# Nanobody replacements against a VapC family toxin

The target is a bacterial VapC family toxin from a type II toxin-antitoxin system.

Target sequence: MRKVLIDTNMYSAFKRGNKDIVSAFQHIDYIGINIVVLAELYAGFKGSKKENSNRIELESFINSPRVHFINNDMDTADFYAQIFNSLKKKGTPIPTNDIWIAASALQNGLALFTLDKHFQYVDGLILK

Starting nanobody, numbered sequentially along the chain like the target: EVQLVESGGGLVQAGGSLRLSCVASGISLGRYATAWYRQPPGNERDWVATIRGTRTYYADSVKGRFTVSRDNAKNTLYLQMNSLEPEDTATYYCWDWGEWIWGQGTLVTVSS

Computed backbone of the complex, before any changes:
């Protein structure tokens, strides 16, 4: 699959230069990054001695030709509600931010590229 | 074939200067950000400097001592390193945000 959405941990693995992750990213034509992932990254940068370098790197990543910023909207909220209720019924809750990320992936028809097994509980979500 | 090839590393005394080059082939530098990173012996790779268009950015540890620049006609990225310190000893890599590739690196050793 050549189009994905990534979560925060996947960006962090790419940034650390994990060779397998960097190679995988190079073979993907479209990499989406959602506003919730940006919020988590910015929160982690605050209070760090490396805030400036981390922000410059993230800006450079987002401005790369294959990377696309994805915001939330009213349709994202609808997907969120569907996922939230499905997970509640199954008794398999995941963190709230992960529900937003999954909602974005479903809304945009993207497979989610993640290291987190929580997402396996989200019906209809394709994992890379 | 897309390549980045660094050169200009070597042994230099503290207080000295060195100019690194990164020659790109198979791509044009300048459309996207291009950066210098360095990996000190036994440590993780650290960001050094980025150039994007006409804007330049530097890690705090190298501000005022290092200058990144680009020559579009030669398709080459430069890092001018002045007032070198033993802590600047590392393998220096260039990285292209357009194609997401590394060069092979060039070693800089700063003796006390």
């Amino acid at each position: 699959m050549r189009k994905v959405l990534i979560d925060t941990n996947m960006y962090s693995a790419f940034k650390r230069g994990n060779k397998d992750i960097v190679s995988a990213f190079q073979h993907i034509d479209y990499i989406g990054i959602n506003i919730v992932v940006l919020a988590e990254l910015y929160a982690g940068f605050k209070g760090s001695k490396k805030e400036n370098s981390n922000r410059i790197e993230l800006e450079s990543f987002i401005n790369s030709p294959r990377v696309h910023f994805i915001n939330n909207d009213m349709d994202t909220a609808d997907f969120y509600a569907q996922i939230f209720n499905s997970l509640k019924k199954k008794g398999t809750p995941i963190p709230t931010n992960d529900i937003w990320i999954a909602a974005s992936a479903l809304q945009n028809g993207l497979a989610l590229f993640t290291l987190d097994k929580h997402f396996q509980y989200v019906d209809g979500l394709i994992l890379k | 074939e897309v390549q980045l090839v660094e050169s200009g590393g070597g042994l230099v005394q503290a207080g000295g200067s060195l100019r690194l080059s990164c020659v790109a082939s198979g791509i044009s530098l300048g459309r996207y950000a291009t950066a210098w990173y360095r990996q000190p012996p036994g440590n993780e790779r650290d960001w050094v400097a980025t150039i994007r268009g006409t804007r330049t950015y530097y890690a705090d540890s190298v501000k005022g001592r290092f200058t990144v620049s680009r020559d579009n006609a030669k398709n080459t990225l430069y890092l001018q390193m002045n007032s070198l310190e033993p802590e600047d000893t590392a393998t220096y890599y260039c990285w292209d945000w357009g194609e997401w590739i590394w060069g092979q690196g060039t070693l800089v050793t700063v003796s006390s």

The structures and the changes in binding described here are all computed, and none has been measured.

## Tyrosines in CDR1 and CDR2

The bottom line on Y to L at position 32 is poorer predicted binding than for the starting design. The binder's Y32, in CDR1, rests against P65 in a loop of the target. Proline stacks well on aromatic rings, and a branched leucine may be a poor substitute for that flat face. The variant cannot be placed on the target with confidence, so its contacts are unknown, and the tyrosine stays.

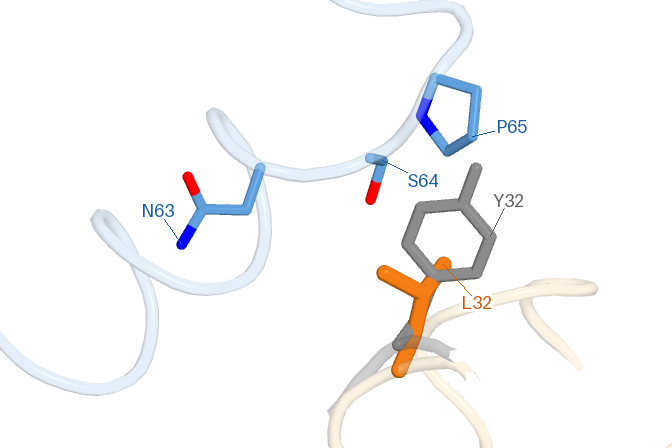
Y to L at binder position 32 is shown near target N63, S64 and P65, with the old side chain in gray, the new one in orange and the target's residues in blue. Dashes in these pictures mark polar contacts in a single prediction; the discussion ignores those that don't recur across predictions.

Between the starting design and the variant with Y to G at position 57, neither is predicted to be the better binder. Y57, in CDR2, lies against the target's helical I56, which the glycine hardly reaches. Elsewhere, the binder's R55 gains a salt bridge to target E59, and its E99 gains a backbone hydrogen bond to target R66. These may offset the lost packing, or the ring may contribute little in the first place. The replacement is not kept.

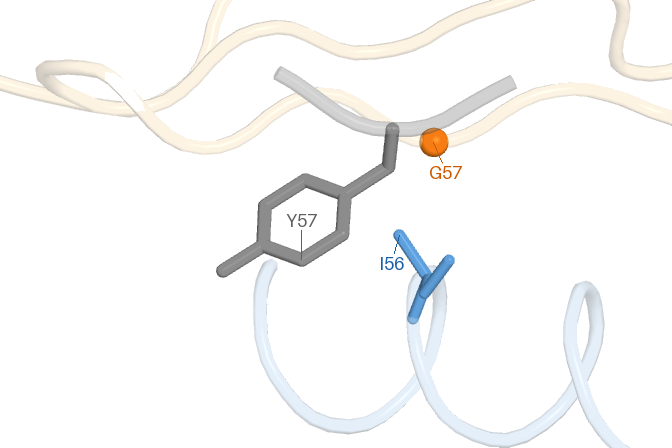
Y to G at binder position 57 is shown beside target I56.

## CDR3 and the target's phenylalanines

Carrying W to Q at position 97, the binder is predicted to bind far worse than the best design so far, still the starting one. W97, in CDR3, sits against the target's helical F14, S60 and F61 and makes a backbone hydrogen bond to S64. The variant has no reliable modelled arrangement. A flexible, polar amide is probably a poor cover for phenylalanine rings that otherwise meet a broad indole.

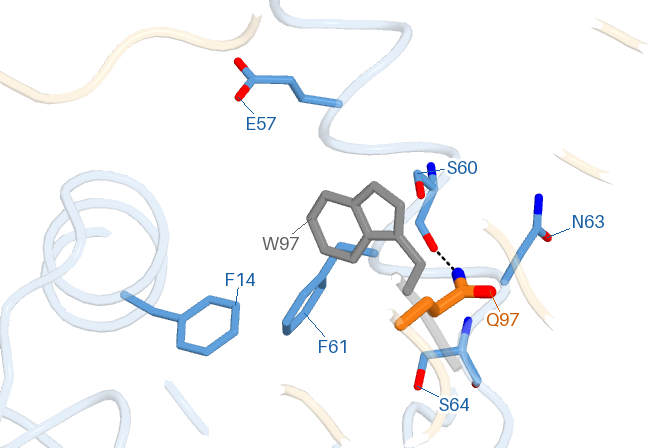
W to Q at binder position 97 is shown with target F14, E57, S60, F61, N63 and S64.

With W to L at position 97, predicted binding comes out weaker than for the best design so far. Again the variant's position on the target is uncertain. The loss is smaller than with glutamine, which suggests that hydrophobicity supplies part of what this site needs and that the size or flatness of tryptophan supplies more. W97 stays.

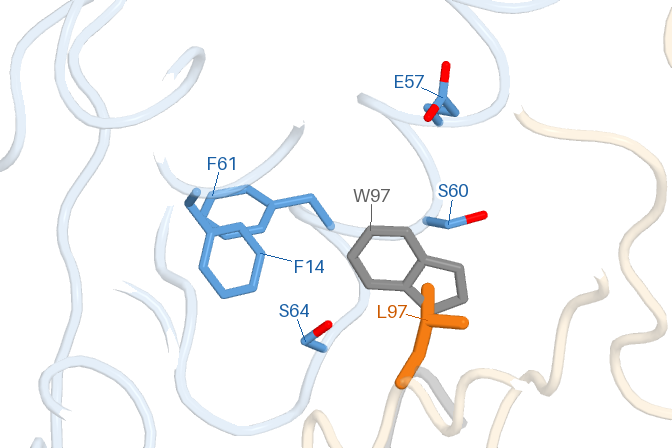
W to L at binder position 97 is shown with target F14, E57, S60, F61 and S64.

The predicted outcome for W to R at position 100, against the best design so far, is a large loss. The binder's W100 fills a largely hydrophobic pocket formed by target F14, F25, I31, F61, S64, R66 and V67. It also hydrogen bonds to S64 and makes a backbone hydrogen bond to Q26. No trustworthy complex emerges for arginine, but putting a positive charge among nonpolar side chains, next to the target's own R66, is likely to be costly.

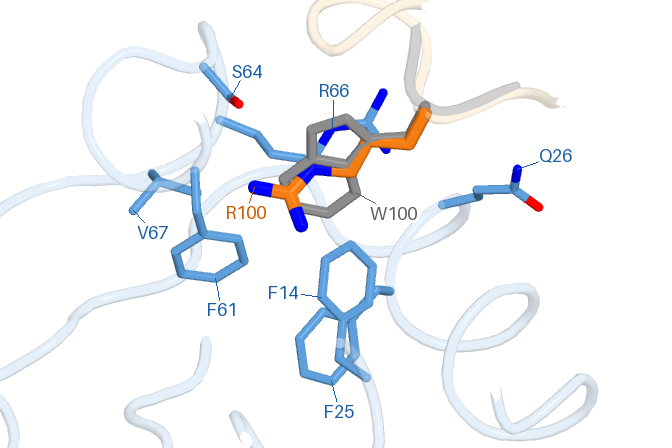
W to R at binder position 100 is shown, with the variant laid onto the earlier design's pose, among target F14, F25, Q26, F61, S64, R66 and V67.

For W to Q at position 100, the bottom line is much poorer predicted binding. This variant also fails to settle convincingly on the target. Glutamine is neutral, so charge alone cannot account for the losses at this position. It could in principle donate a hydrogen bond as tryptophan does, but it lacks the nonpolar surface that the pocket seems to require. The starting design remains the best so far.

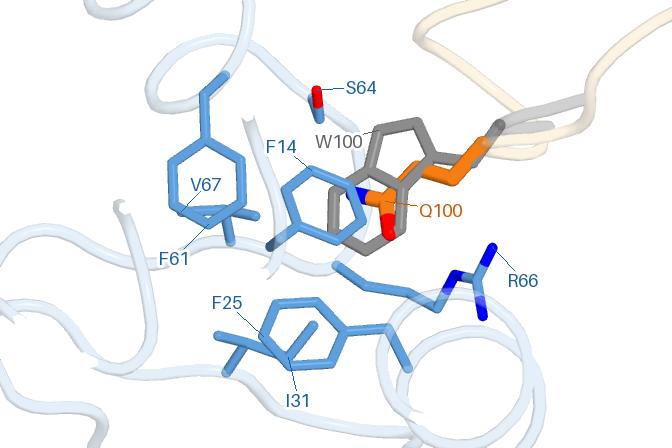
W to Q at binder position 100 is shown among target F14, F25, I31, F61, S64, R66 and V67.

Of the best design so far and the variant with G to S at position 98, the variant is predicted to bind better. In CDR3, G98 only grazes target P65 and R66, whereas serine sits against P65. The surrounding contacts shift too: the binder's E99 forms a salt bridge with R66, its Y32 reaches N63, and its W97 gains E57 while losing F14. Serine adds a little surface and is less flexible than glycine, so it may help hold CDR3 against this target loop. S98 is carried forward.

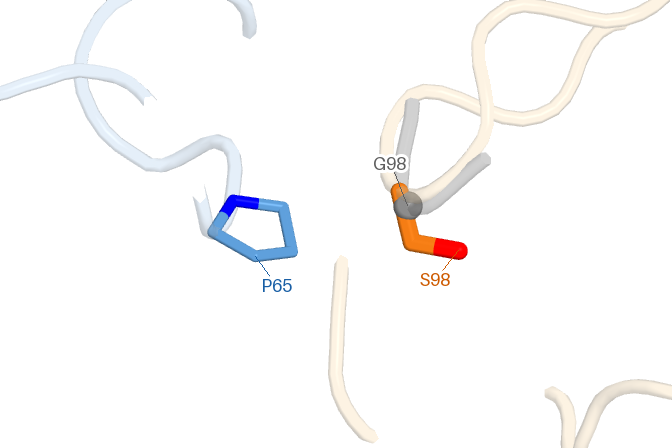
G to S at binder position 98 is shown beside target P65.

## CDR2 near E59 and CDR3 near F25

Carrying R to L at position 52, the binder is expected to bind much like the best design so far. R52, in CDR2, forms a salt bridge with target E59 in the starting design, but in the S98 design it only brushes E59, S60 and N63. Leucine lies against E59 with no charge to offer it. Apparently one modest contact has been exchanged for another, and the arginine is retained.

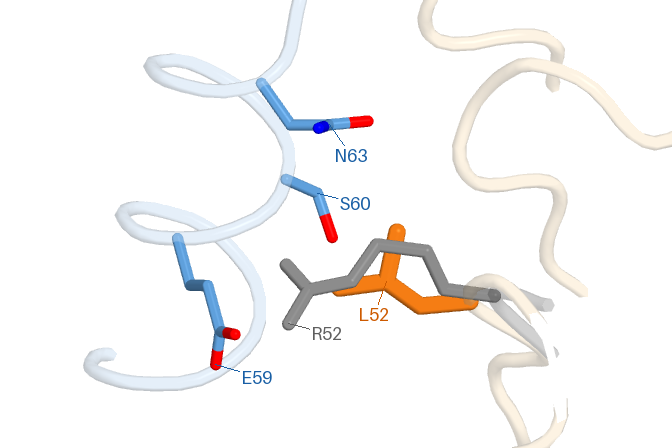
R to L at binder position 52 is shown with target E59, S60 and N63.

With W to F at position 100, predicted binding comes out stronger than for the best design so far. Phenylalanine keeps the packing against target F14, F25, F61, S64 and R66, along with the backbone hydrogen bond to Q26. It gives up I31, V67 and the hydrogen bond to S64, while the binder's S98 gains a backbone hydrogen bond to R66. One reading is that the smaller ring still satisfies the target's phenylalanines and lets CDR3 seat more comfortably. F100 joins S98 in the best design so far.

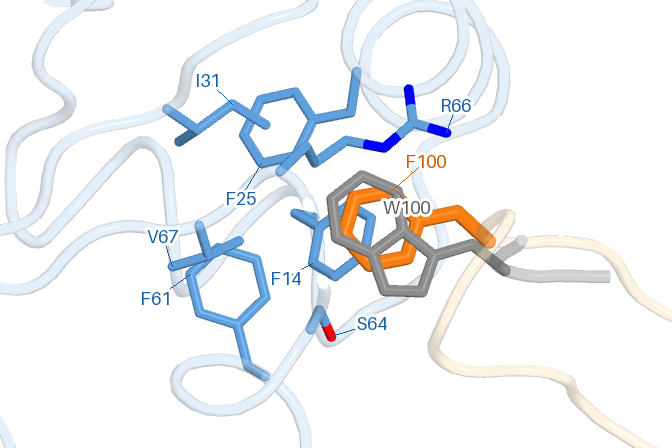
W to F at binder position 100 is shown among target F14, F25, I31, F61, S64, R66 and V67.

Set against that design, F to L at position 100 is a large predicted loss. Leucine still reaches target F14 and F25 and keeps the backbone hydrogen bond to Q26, but it loses F61, S64 and R66. The bond from the binder's S98 to R66 goes as well. New hydrogen bonds from the binder's Y32 to the backbone of target S60 and N63, and packing of its W47 against E57, do not make up for this. Being hydrophobic seems insufficient here without a ring to span the pocket.

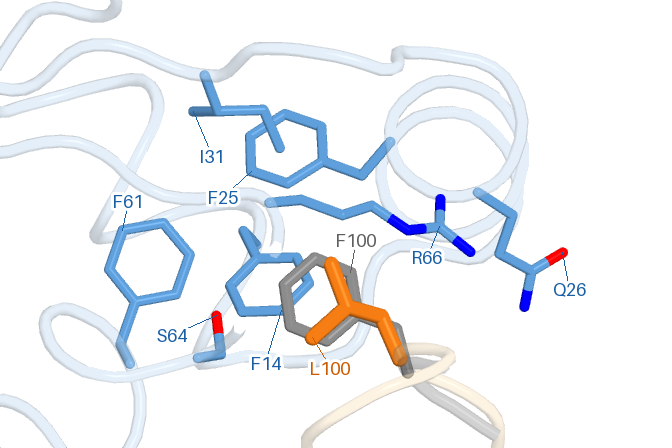
F to L at binder position 100 is shown among target F14, F25, Q26, I31, F61, S64 and R66.

The bottom line on R to K at position 52 is poorer predicted binding. In the best design so far, R52 is once more salt-bridged to target E59, and lysine makes the same pairing. The contacts therefore do not explain the loss, and keeping the salt bridge is evidently no guarantee of an equivalent result. Lysine is not adopted.

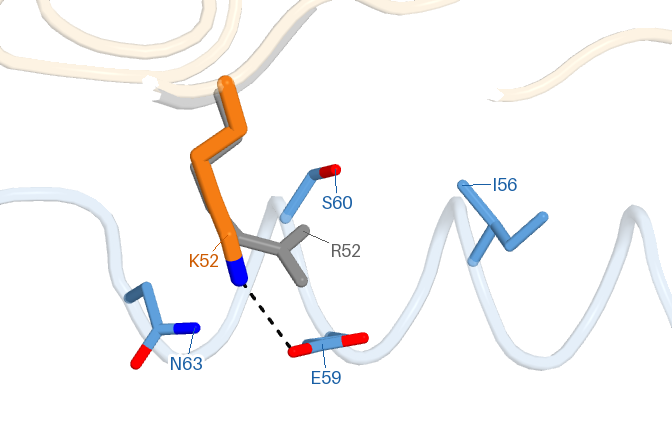
R to K at binder position 52 is shown with target I56, E59, S60 and N63.

Neither the best design so far nor the variant with I to V at position 101 has the edge in predicted binding. Both side chains sit at the margin of the CDR3 contact, only just reaching target Q26, so removing a methyl group probably matters little. The binder's Y37 loses its packing against target E57 and its S98 loses the backbone hydrogen bond to R66, without an evident cost. I101 stays.

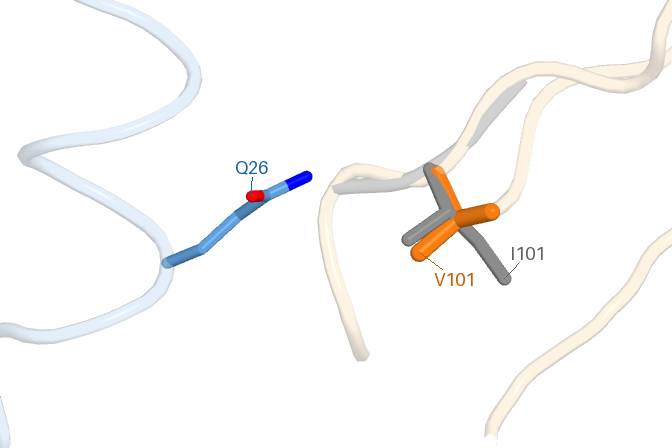
I to V at binder position 101 is shown beside target Q26.

Carrying F to E at position 100, the binder is predicted to bind far worse than the best design so far. Where phenylalanine nestles among target F14, F25 and F61, glutamate yields no dependable placement. Although the target's R66 is nearby, any attraction is probably outweighed by the loss of the ring and the cost of stripping water from a carboxylate. F100 stays.

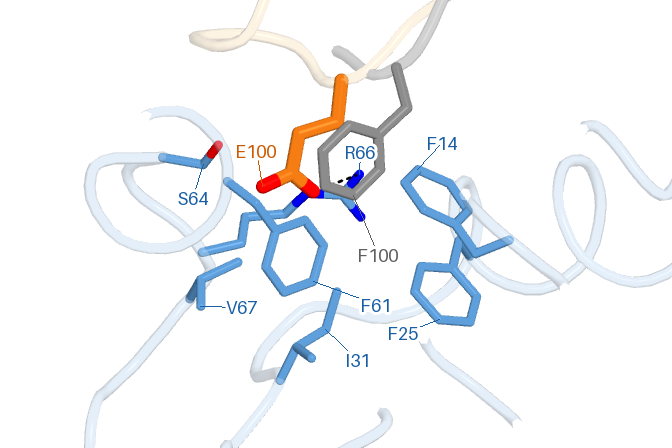
F to E at binder position 100 is shown among target F14, F25, I31, F61, S64, R66 and V67.

## Around the target's N63 to R66 stretch

With Y to P at position 32, predicted binding comes out weaker than for the best design so far. The binder's Y32 now lies against target S64 and P65, and proline contacts N63 and P65 instead. Its small ring offers less surface to the target loop, and it may also constrain the CDR1 backbone unfavorably.

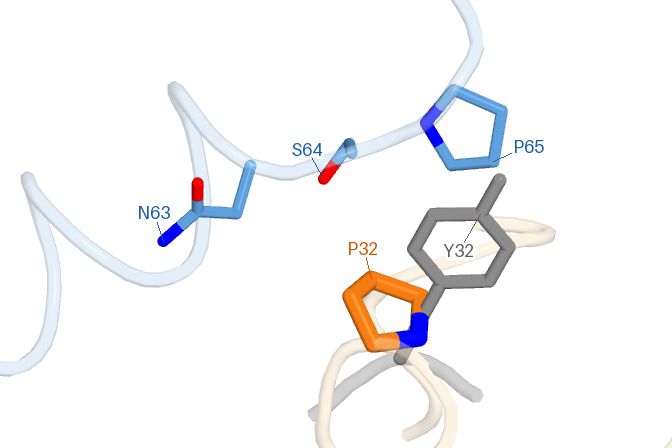
Y to P at binder position 32 is shown with target N63, S64 and P65.

The predicted outcome for Y to L at position 32, this time in the design with S98 and F100, is a large loss. Leucine keeps target P65 but loses S64, and new packing of the binder's W47 against E57 and W95 against V22 does not compensate. Proline and leucine both reach P65 and both fare worse, which suggests that the broad tyrosine ring matters more than simply touching that residue. Y32 stays.

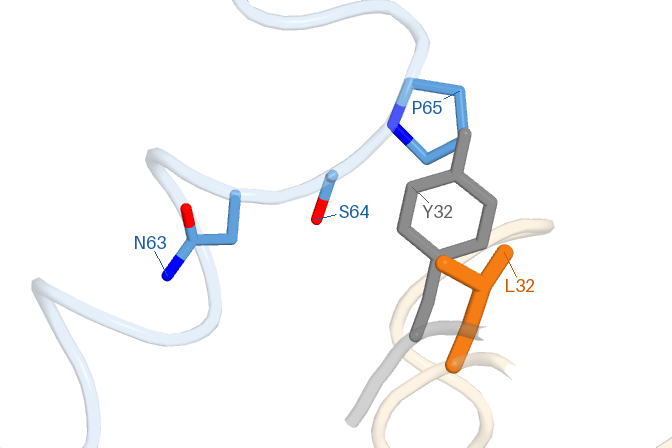
Y to L at binder position 32 is shown in the later design with target N63, S64 and P65.

For E to T at position 99, the bottom line is essentially unchanged predicted binding. The binder's E99, in CDR3, forms a salt bridge with target R66, while threonine only skims Q26 and R66. The charge pair seems to add little, as is common when water competes for both partners. The replacement is not kept.

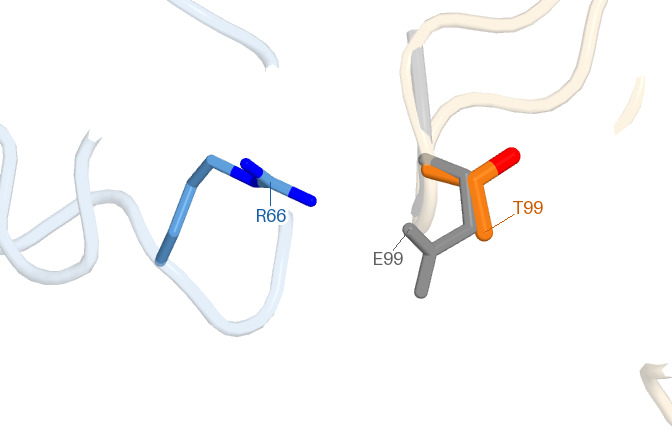
E to T at binder position 99 is shown beside target R66.

Of the best design so far and the variant with R to Q at position 52, the predicted better binder is the variant. The salt bridge from the binder's R52 to target E59 disappears, and glutamine makes only glancing contact with N63. These contacts do not account for the gain. With lysine worse and leucine about level in an earlier design, the safest inference is that this position does not need a positive charge. Q52 is kept.

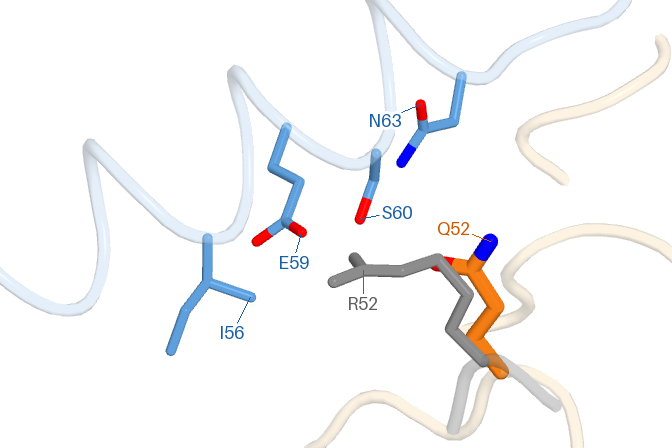
R to Q at binder position 52 is shown with target I56, E59, S60 and N63.

## What this target wants from a binder

The best design overall combines G to S at position 98, W to F at position 100 and R to Q at position 52. It is predicted to bind far better than the starting nanobody, and its interface is modelled with confidence.

Final sequence: EVQLVESGGGLVQAGGSLRLSCVASGISLGRYATAWYRQPPGNERDWVATIQGTRTYYADSVKGRFTVSRDNAKNTLYLQMNSLEPEDTATYYCWDWSEFIWGQGTLVTVSS

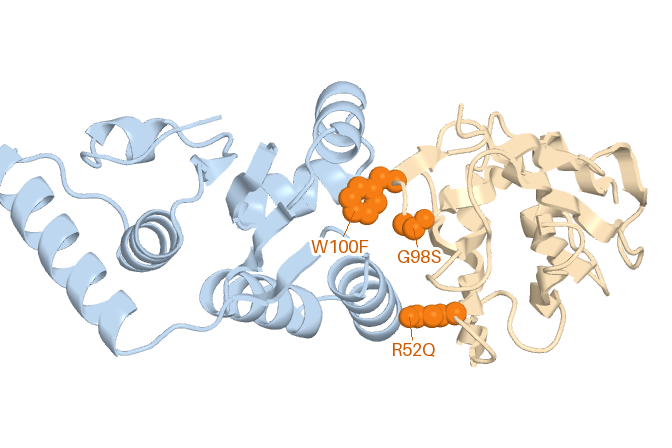
The whole final complex is shown with the target in pale blue, the binder in pale orange and the side chains that differ from the start as orange spheres.

Above all, the predictions favor aromatic CDR3 side chains against the target's phenylalanines. Binder position 100 does best with phenylalanine among F14, F25 and F61, with tryptophan the next choice. Position 97 favors tryptophan over F14, E57, S60 and F61. Along the target's S64 to R66 loop, the preference is for tyrosine at binder position 32 and for serine over glycine at 98.

The final model also has the binder's W95 against target F14 and V22, A33 against S60, and the framework residues Y37, D46 and W47 against E57, K50 and the S53 and I56 pair, respectively. None of these is varied, so their importance is untested.

The salt bridges from binder positions 52 and 99 appear dispensable, and glutamine is the favored residue at 52. Positions 57 and 101 tolerate the smaller residues tried. What the predictions argue against is leucine or proline at 32, lysine at 52, leucine or glutamine at 97, and leucine or a polar or charged side chain at 100.